Scientist: The target is a HIT family protein from Spirochaetia: MTAEYESPFTSTPAFAENLHARAIRDRFPVAPGHSLIISRRIVSRYDALHAEEKRSMWDLVDKVLDLLKEETGATDFNIGINMGPAAGQTVWHVHIHVIPRNAGDVEDPRGGVRGVIAEKQKYQDAEE

The starting binder is a nanobody, numbered sequentially along its chain rather than by an antibody scheme: QVQLQESGGGLVQPGGSLRLSCAASGLTSSISAMGWFRQAPGKEREFVAMILRSSGRTDYADSVKGRFTISRDNGKNTVYLQMDSLKPEDTAVYYCAADVYIYNSRGRRIMEISWGQGTQVTVSS

Predicted structure:
């Protein structure tokens, strides 16, 4: 337990919650409605969460998807977790990104989360 | 629907003890966890403790670890908060809370918090 780490997420007001998790708005949104689901216990890595915490966080993701669909009209999302510095984690409090996507927000969105390795985002069809 | 009824709040001297109770009624089979939050004047509501209904696993806020103990009855529908070594900073309204699975208007199962009405705990200064 890293009780001495002061998470910047703790003071951000939640717009949805359950006993194990809170939903907050990303301070630096990449799209309208970009939200974070964070564990209530300050834990840095996803794989250090208890099973019940993981379940509750994903239950809250489901609720947030419904809220964001009503708020923004988006029906498409990217959902992801940066676990560890090699994956780009910079806040040591586990969080699930929920990013609403709208048609035309990028020219060619094919590949989605594969874009974490930018040059390999586009999956090349074997028939080519 | 789930209803939560707290009891056991009151006035106590610093260093004293108090035990809160919360009884759940209604559709209690839909409860996945129960716990306690507190809200002091001018502050945001903060997590205190929780217990999972099925496994009985507990979790606590750092500020109360070693002093407070959450437990439940054999029926799993009543939870207790034993508060020992009370300090003036523990003064707050204590709310029982439950994570409850419900079905929304589209028939989808979602998790919502059900809240009790709150009980005042005052540690005399």
């Amino acid at each position: 337990m890293t009780a001495e780490y002061e998470s910047p997420f703790t003071s951000t007001p939640a717009f949805a919650e359950n006993l194990h998790a809170r939903a907050i708005r990303d301070r630096f949104p990449v799209a309208p409605g970009h939200s974070l689901i964070i564990s209530r216990r300050i834990v840095s890595r996803y794989d250090a969460l208890h099973a019940e915490e993981k379940r509750s966080m994903w239950d809250l993701v489901d609720k947030v998807l419904d809220l964001l669909k009503e708020e923004t009209g988006a029906t498409d999302f990217n959902i992801g977790i940066n676990m560890g510095p090699a994956a780009g984690q910079t806040v040591w409090h586990v969080h699930i990104h929920v990013i609403p996507r709208n048609a035309g927000d990028v020219e060619d969105p094919r590949g989605g989360v594969r874009g974490v390795i930018a040059e390999k985002q586009k999956y090349q069809d074997a028939e080519e | 629907q789930v209803q939560l009824q707290e009891s056991g709040g009151g006035l106590v001297q610093p260093g004293g003890s108090l035990r809160l109770s919360c009884a759940a009624s209604g559709l209690t089979s839909s409860i996945s966890a129960m716990g306690w939050f507190r809200q002091a004047p001018g502050k945001e509501r903060e997590f205190v403790a929780m217990i999972l209904r099925s496994s009985g696993r507990t979790d606590y806020a750092d500020s109360v670890k070693g002093r407070f103990t959450i437990s439940r009855d054999n029926g799993k529908n009543t939870v207790y908060l034993q508060m020992d070594s009370l300090k003036p900073e523990d003064t707050a309204v204590y709310y029982c809370a439950a994570d409850v699975y419900i079905y929304n208007s589209r028939g989808r199962r979602i998790m919502e918090i059900s809240w009790g009405q709150g009980t005042q705990v005052t540690v005399s200064s």

How does it sit?

Colleague: Every structure and outcome here is computed, not measured. The nanobody's framework, CDR2 and CDR3 surround the target's stretch from Glu17 to His20. CDR2 and CDR3 also reach an acidic target helix that includes Glu52, Asp59 and Asp66.

Scientist: What about the binder mutation isoleucine 113 to leucine? In CDR3, Ile113 rests against the target's Glu17, Asn18 and Leu19.

Colleague: The predicted effect is neutral, so the parent sequence stays. Leucine keeps those contacts, probably because it is similarly sized and nonpolar. Binder Asn104 also gains a hydrogen bond to target Asp66.

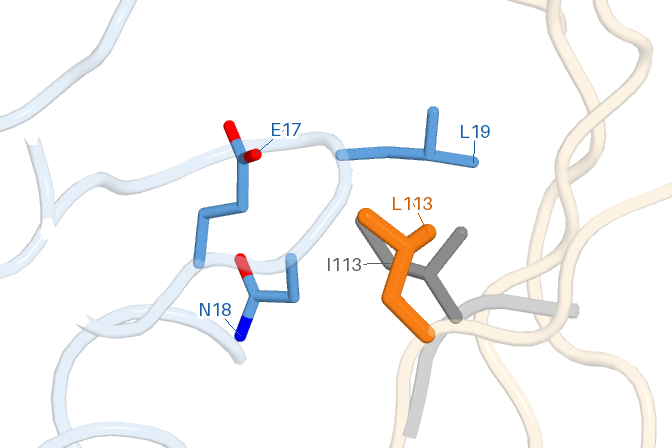
Isoleucine 113 to leucine beside target Glu17, Asn18 and Leu19, with the old side chain gray, the new one orange and target residues blue. In every panel, a dashed line is a polar contact in that particular model; some don't hold up in repeat predictions, and the text doesn't count them.

Scientist: And isoleucine 102 to leucine, at a CDR3 position with no consistent target contact?

Colleague: That mutant scores below the parent sequence. Leucine makes no lasting contact either, so the interface doesn't explain the drop.

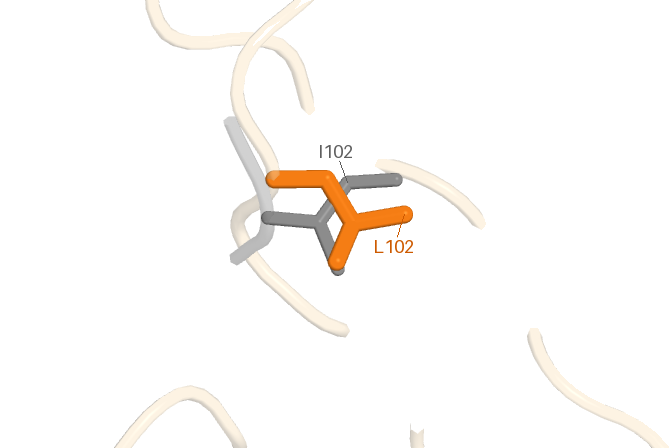
Isoleucine 102 to leucine, with no target residue near enough to draw.

Scientist: CDR3's Asp99 lies against target Asn18 and Leu19, hydrogen-bonding to the Leu19 backbone. What does aspartate 99 to tyrosine do?

Colleague: It is expected to hurt badly, and the mutant cannot be placed reliably. The large ring probably crowds the target loop and sacrifices the backbone bond.

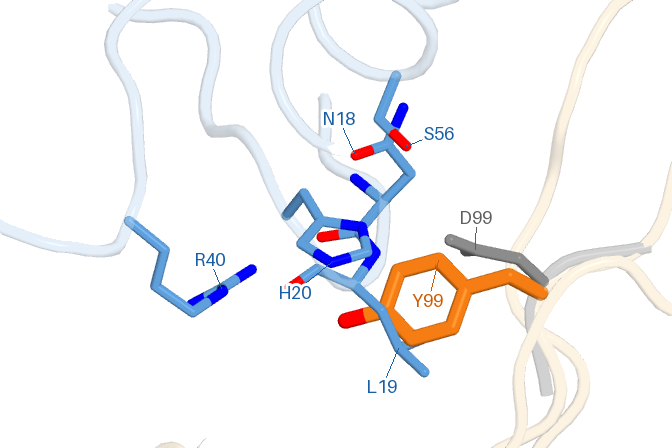
Aspartate 99 to tyrosine, overlaid on the parent pose near target Asn18, Leu19 and His20.

Scientist: The binder's own Asp59, in CDR2, sits near the like-charged target Glu53. How about aspartate 59 to valine?

Colleague: The predicted effect is strongly negative, with no dependable binding position. Removing a repulsion sounds useful, but this aspartate may support the binder's local structure. Its contacts don't settle the matter.

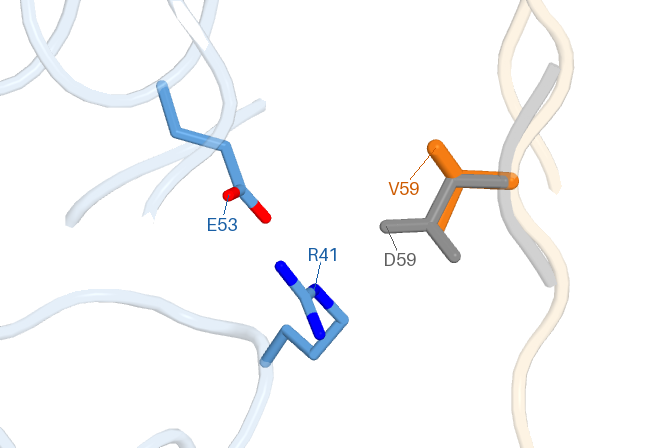
Binder aspartate 59 to valine, overlaid on the parent pose near target Arg41 and Glu53.

Scientist: Arg57 in CDR2 touches target His50 and forms a salt bridge with target Glu52. What happens with arginine 57 to tyrosine?

Colleague: The mutant scores far below the parent sequence, and its placement is uncertain. Tyrosine cannot supply the positive charge that seems to suit this acidic end of the helix.

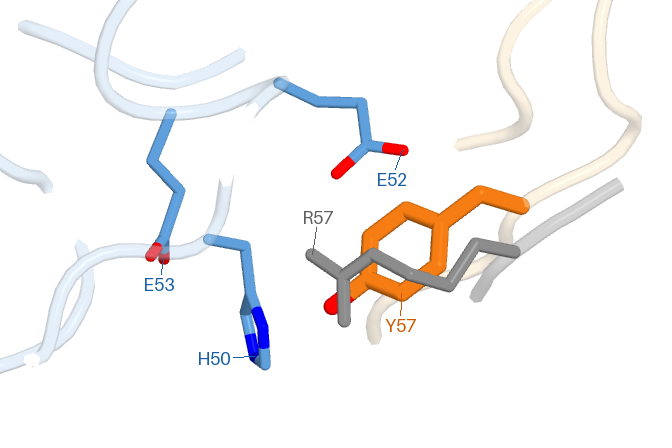
Arginine 57 to tyrosine near target His50, Glu52 and Glu53.

Scientist: CDR3's Tyr101 hydrogen-bonds to the target's Asp59. And tyrosine 101 to aspartate?

Colleague: That is computed to be highly unfavorable, and no trustworthy complex emerges. A likely cause is losing the hydroxyl donor, compounded by bringing one acid toward another.

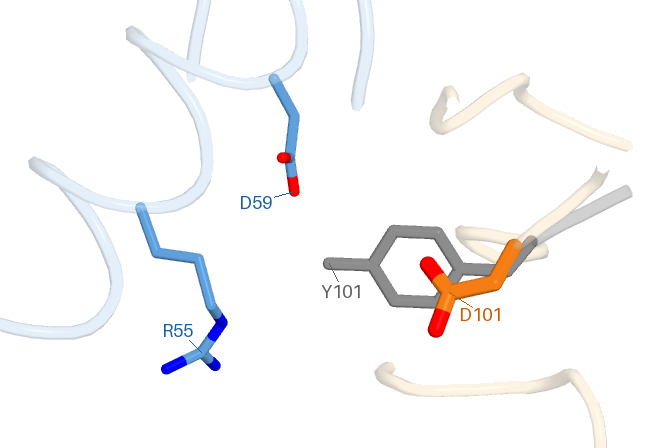
Tyrosine 101 to aspartate near target Arg55 and Asp59.

Scientist: Take arginine 108 to asparagine. This CDR3 arginine forms salt bridges with target Asp62 and Asp66.

Colleague: It is expected to hurt. Asparagine hydrogen-bonds to Asp66, as does binder Asn104, while binder Arg57 trades its packing against target His50 for packing against Glu52. Neutral hydrogen bonds apparently don't make up for the lost charge pairing.

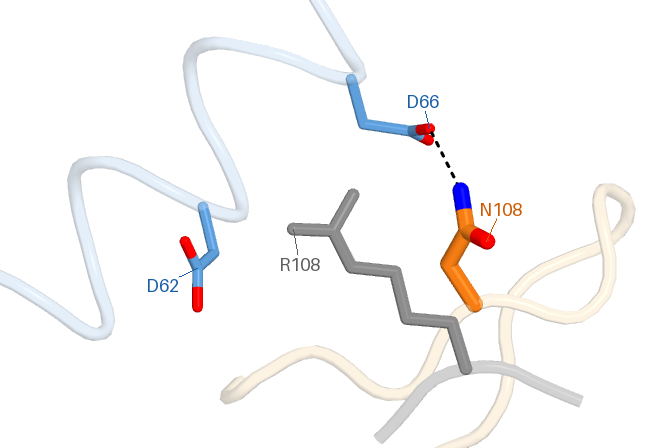
Arginine 108 to asparagine beside target Asp62 and Asp66.

Scientist: Back at the binder's hydrogen bond to target Asp59, what about tyrosine 101 to tryptophan?

Colleague: The predicted effect is sharply negative, leaving the docking in doubt. Tryptophan is aromatic and can donate a hydrogen bond, but its bulk and differently placed donor probably don't reproduce tyrosine's fit.

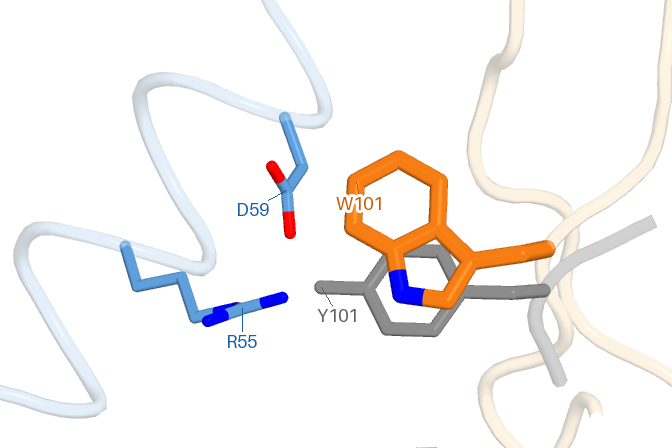
Tyrosine 101 to tryptophan near target Arg55 and Asp59.

Scientist: Ala97, at the base of CDR3, only grazes target Leu19. How does alanine 97 to asparagine fare?

Colleague: It scores well below the parent sequence, with no credible arrangement of the two proteins. A larger, polar group may fit poorly beside that leucine or disturb the base of CDR3.

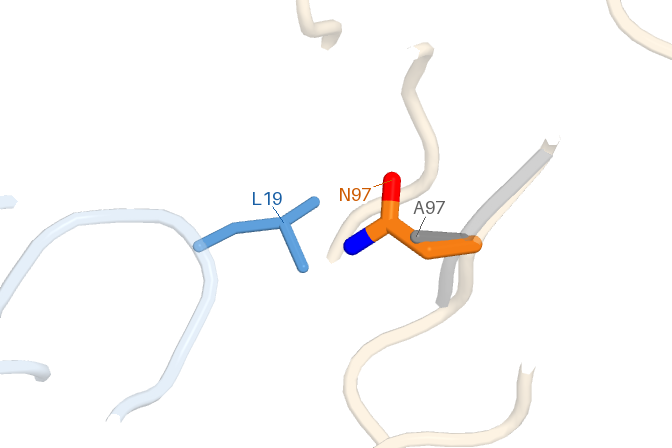
Alanine 97 to asparagine, overlaid on the parent pose near target Leu19.

Scientist: What of aspartate 99 to serine, where the binder meets target Asn18 and bonds to the Leu19 backbone?

Colleague: The mutation is computed to be very unfavorable, and the binding mode is unresolved. Since small serine and large tyrosine both fare poorly, aspartate's particular reach and hydrogen bonding probably matter more than crowding alone.

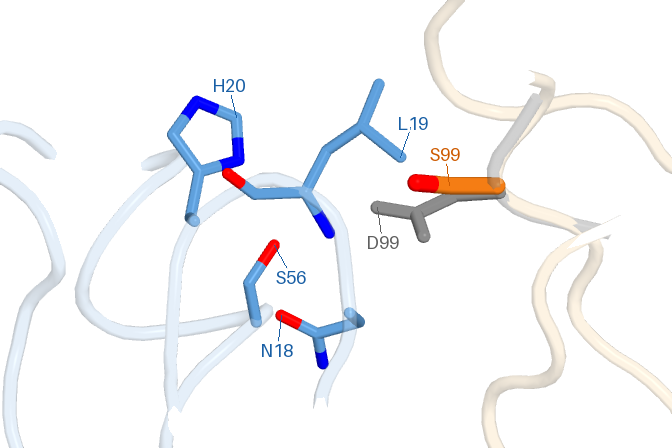
Aspartate 99 to serine, overlaid on the parent pose near target Asn18, Leu19 and His20.

Scientist: And binder aspartate 59 to tyrosine, replacing the acid near target Glu53?

Colleague: This is expected to hurt severely, with no reliable placement. Valine and tyrosine both remove the like charge, so that repulsion seems less important than some role of aspartate that the contacts don't reveal.

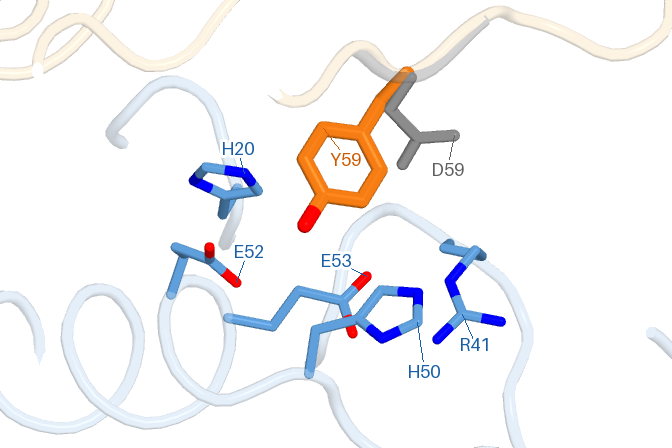
Binder aspartate 59 to tyrosine, overlaid on the parent pose near target Arg41, His50 and Glu53.

Scientist: Consider isoleucine 113 to tyrosine, at the binder's contact with target Glu17, Asn18 and Leu19.

Colleague: The predicted effect is heavily negative, and the mutant finds no convincing position. A site that tolerates leucine may lack room for an aromatic ring.

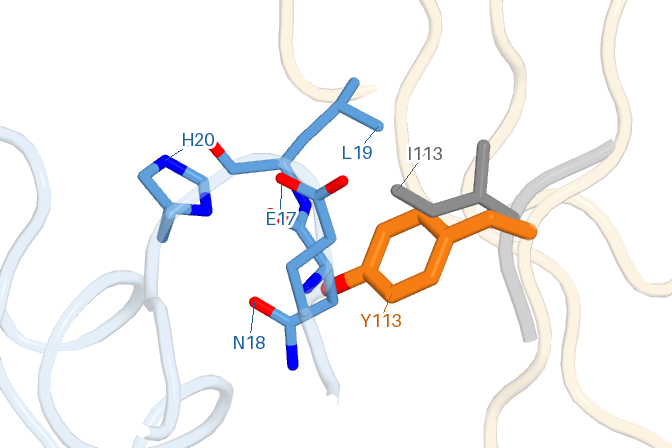
Isoleucine 113 to tyrosine, overlaid on the parent pose near target Glu17, Asn18 and Leu19.

Scientist: Met111 in CDR3 leans against the target's Asn18 and Asp59. What does methionine 111 to leucine give?

Colleague: It scores above the parent sequence and takes its place. Leucine keeps those contacts and adds target Ser56, while binder Glu112 now presses against its salt-bridge partner, target Lys63. The branched, less flexible side chain may fit more snugly between loop and helix.

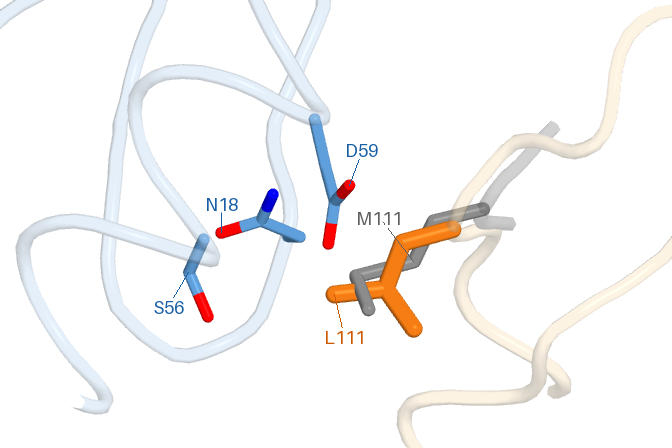
Methionine 111 to leucine among target Asn18, Ser56 and Asp59.

Scientist: In this parent sequence, CDR3's Asn104 hydrogen-bonds to target Asp66. What about asparagine 104 to glutamine?

Colleague: It is computed to be strongly unfavorable, and the complex becomes uncertain. The amide remains, so the extra methylene may misplace it or alter the loop's shape.

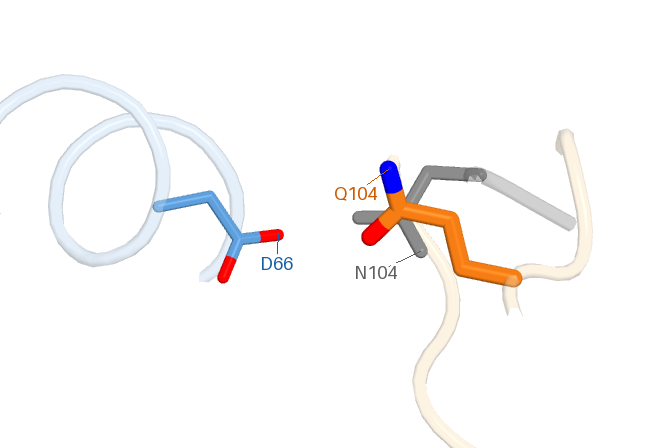
Asparagine 104 to glutamine near target Asp66.

Scientist: CDR2's Leu52 contacts target His20 and Glu52. And leucine 52 to phenylalanine?

Colleague: That is expected to help greatly, and the mutant, which retains Leu111, becomes the parent sequence. The ring keeps those contacts and reaches target Glu53. Binder Ser55 gains backbone and side-chain hydrogen bonds to target Glu52, though binder Glu112 loses its packing against Lys63. The broader ring probably fills the space better and seats CDR2 against the helix.

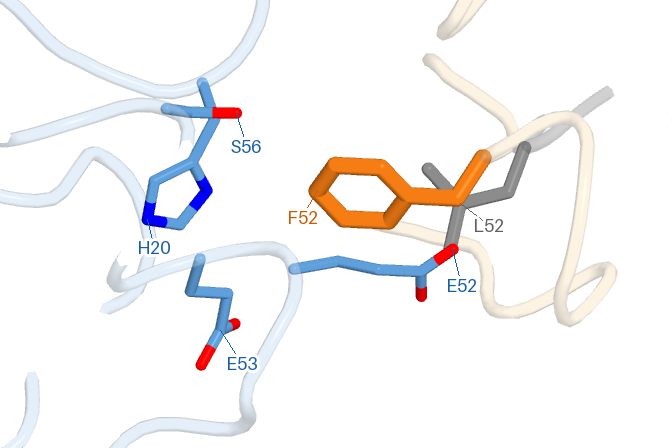
Leucine 52 to phenylalanine among target His20, Glu52, Glu53 and Ser56.

Scientist: How about isoleucine 113 to lysine, where the binder covers target Glu17, Asn18 and Leu19?

Colleague: The mutant scores far below the parent sequence and cannot be docked with confidence. Despite the nearby glutamate, the site appears to prefer compact nonpolar packing, which leucine offers and neither lysine nor tyrosine does.

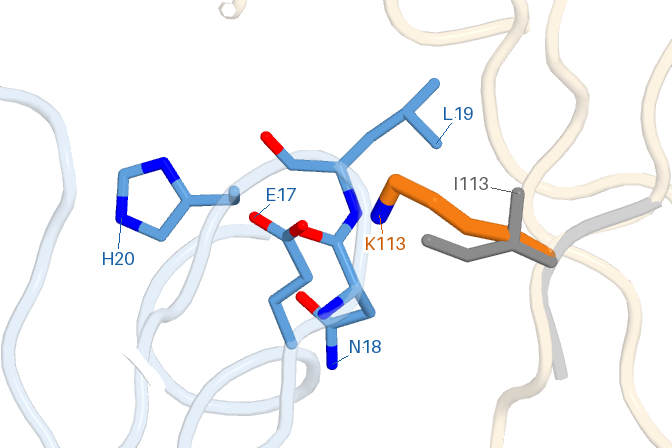
Isoleucine 113 to lysine, overlaid on the parent pose near target Glu17, Asn18 and Leu19.

Scientist: Binder Tyr101 now both rests against and hydrogen-bonds to target Asp59. What does tyrosine 101 to arginine do?

Colleague: The predicted effect is markedly negative. The binder shifts, and arginine finds no lasting partner. Binder Phe52 loses target Glu53, Ser55 loses its backbone bond to Glu52, and Ile113 loses Leu19. Together with aspartate and tryptophan, this suggests that tyrosine's shape and hydroxyl matter more than charge.

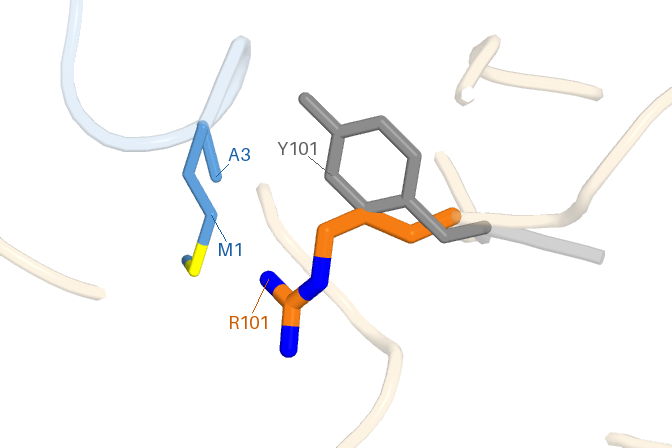
Tyrosine 101 to arginine, with the old binder overlaid on the new pose near target Met1 and Ala3.

Scientist: Which design comes out best overall?

Colleague: The one combining methionine 111 to leucine with leucine 52 to phenylalanine: QVQLQESGGGLVQPGGSLRLSCAASGLTSSISAMGWFRQAPGKEREFVAMIFRSSGRTDYADSVKGRFTISRDNGKNTVYLQMDSLKPEDTAVYYCAADVYIYNSRGRRILEISWGQGTQVTVSS

It scores far above the start, with a confidently predicted interface, although Leu111's contact with target Ser56 does not persist.

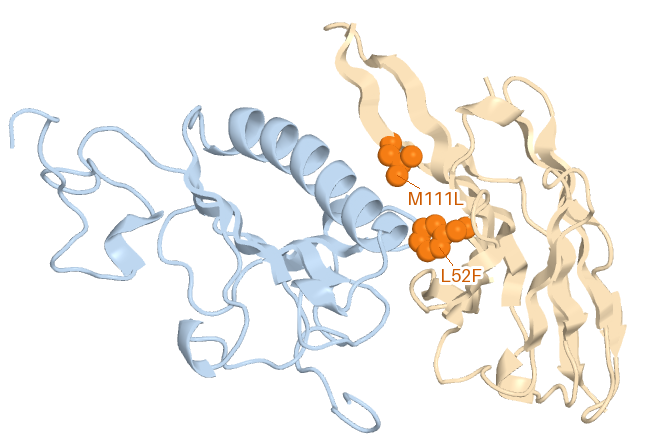
The final complex, with the target pale blue, the binder pale orange and the changed side chains as orange spheres.

Scientist: So what does this target want from a binder?

Colleague: Around the target's Glu17 to His20, the predictions favor nonpolar cover: phenylalanine at binder position 52, leucine at 111, and isoleucine or leucine at 113. Binder Phe37, Phe47 and Met50 add packing there and at target Arg40, though no mutant tests them. Binder Asp99 supplies the hydrogen bond to the target backbone.

Along the helix, they favor well-placed polar partners: binder Arg57 and Ser55 for target Glu52, Tyr101 for target Asp59, Arg108 for target Asp66, and the untested Glu112 for target Lys63. They also favor keeping the binder's Asp59, Ala97, Ile102 and Asn104.

They argue against neutralizing those arginines, putting a ring or positive charge at 113, and replacing Asp99 or Tyr101. Neither a conservative swap nor a seemingly better charge match can be assumed safe.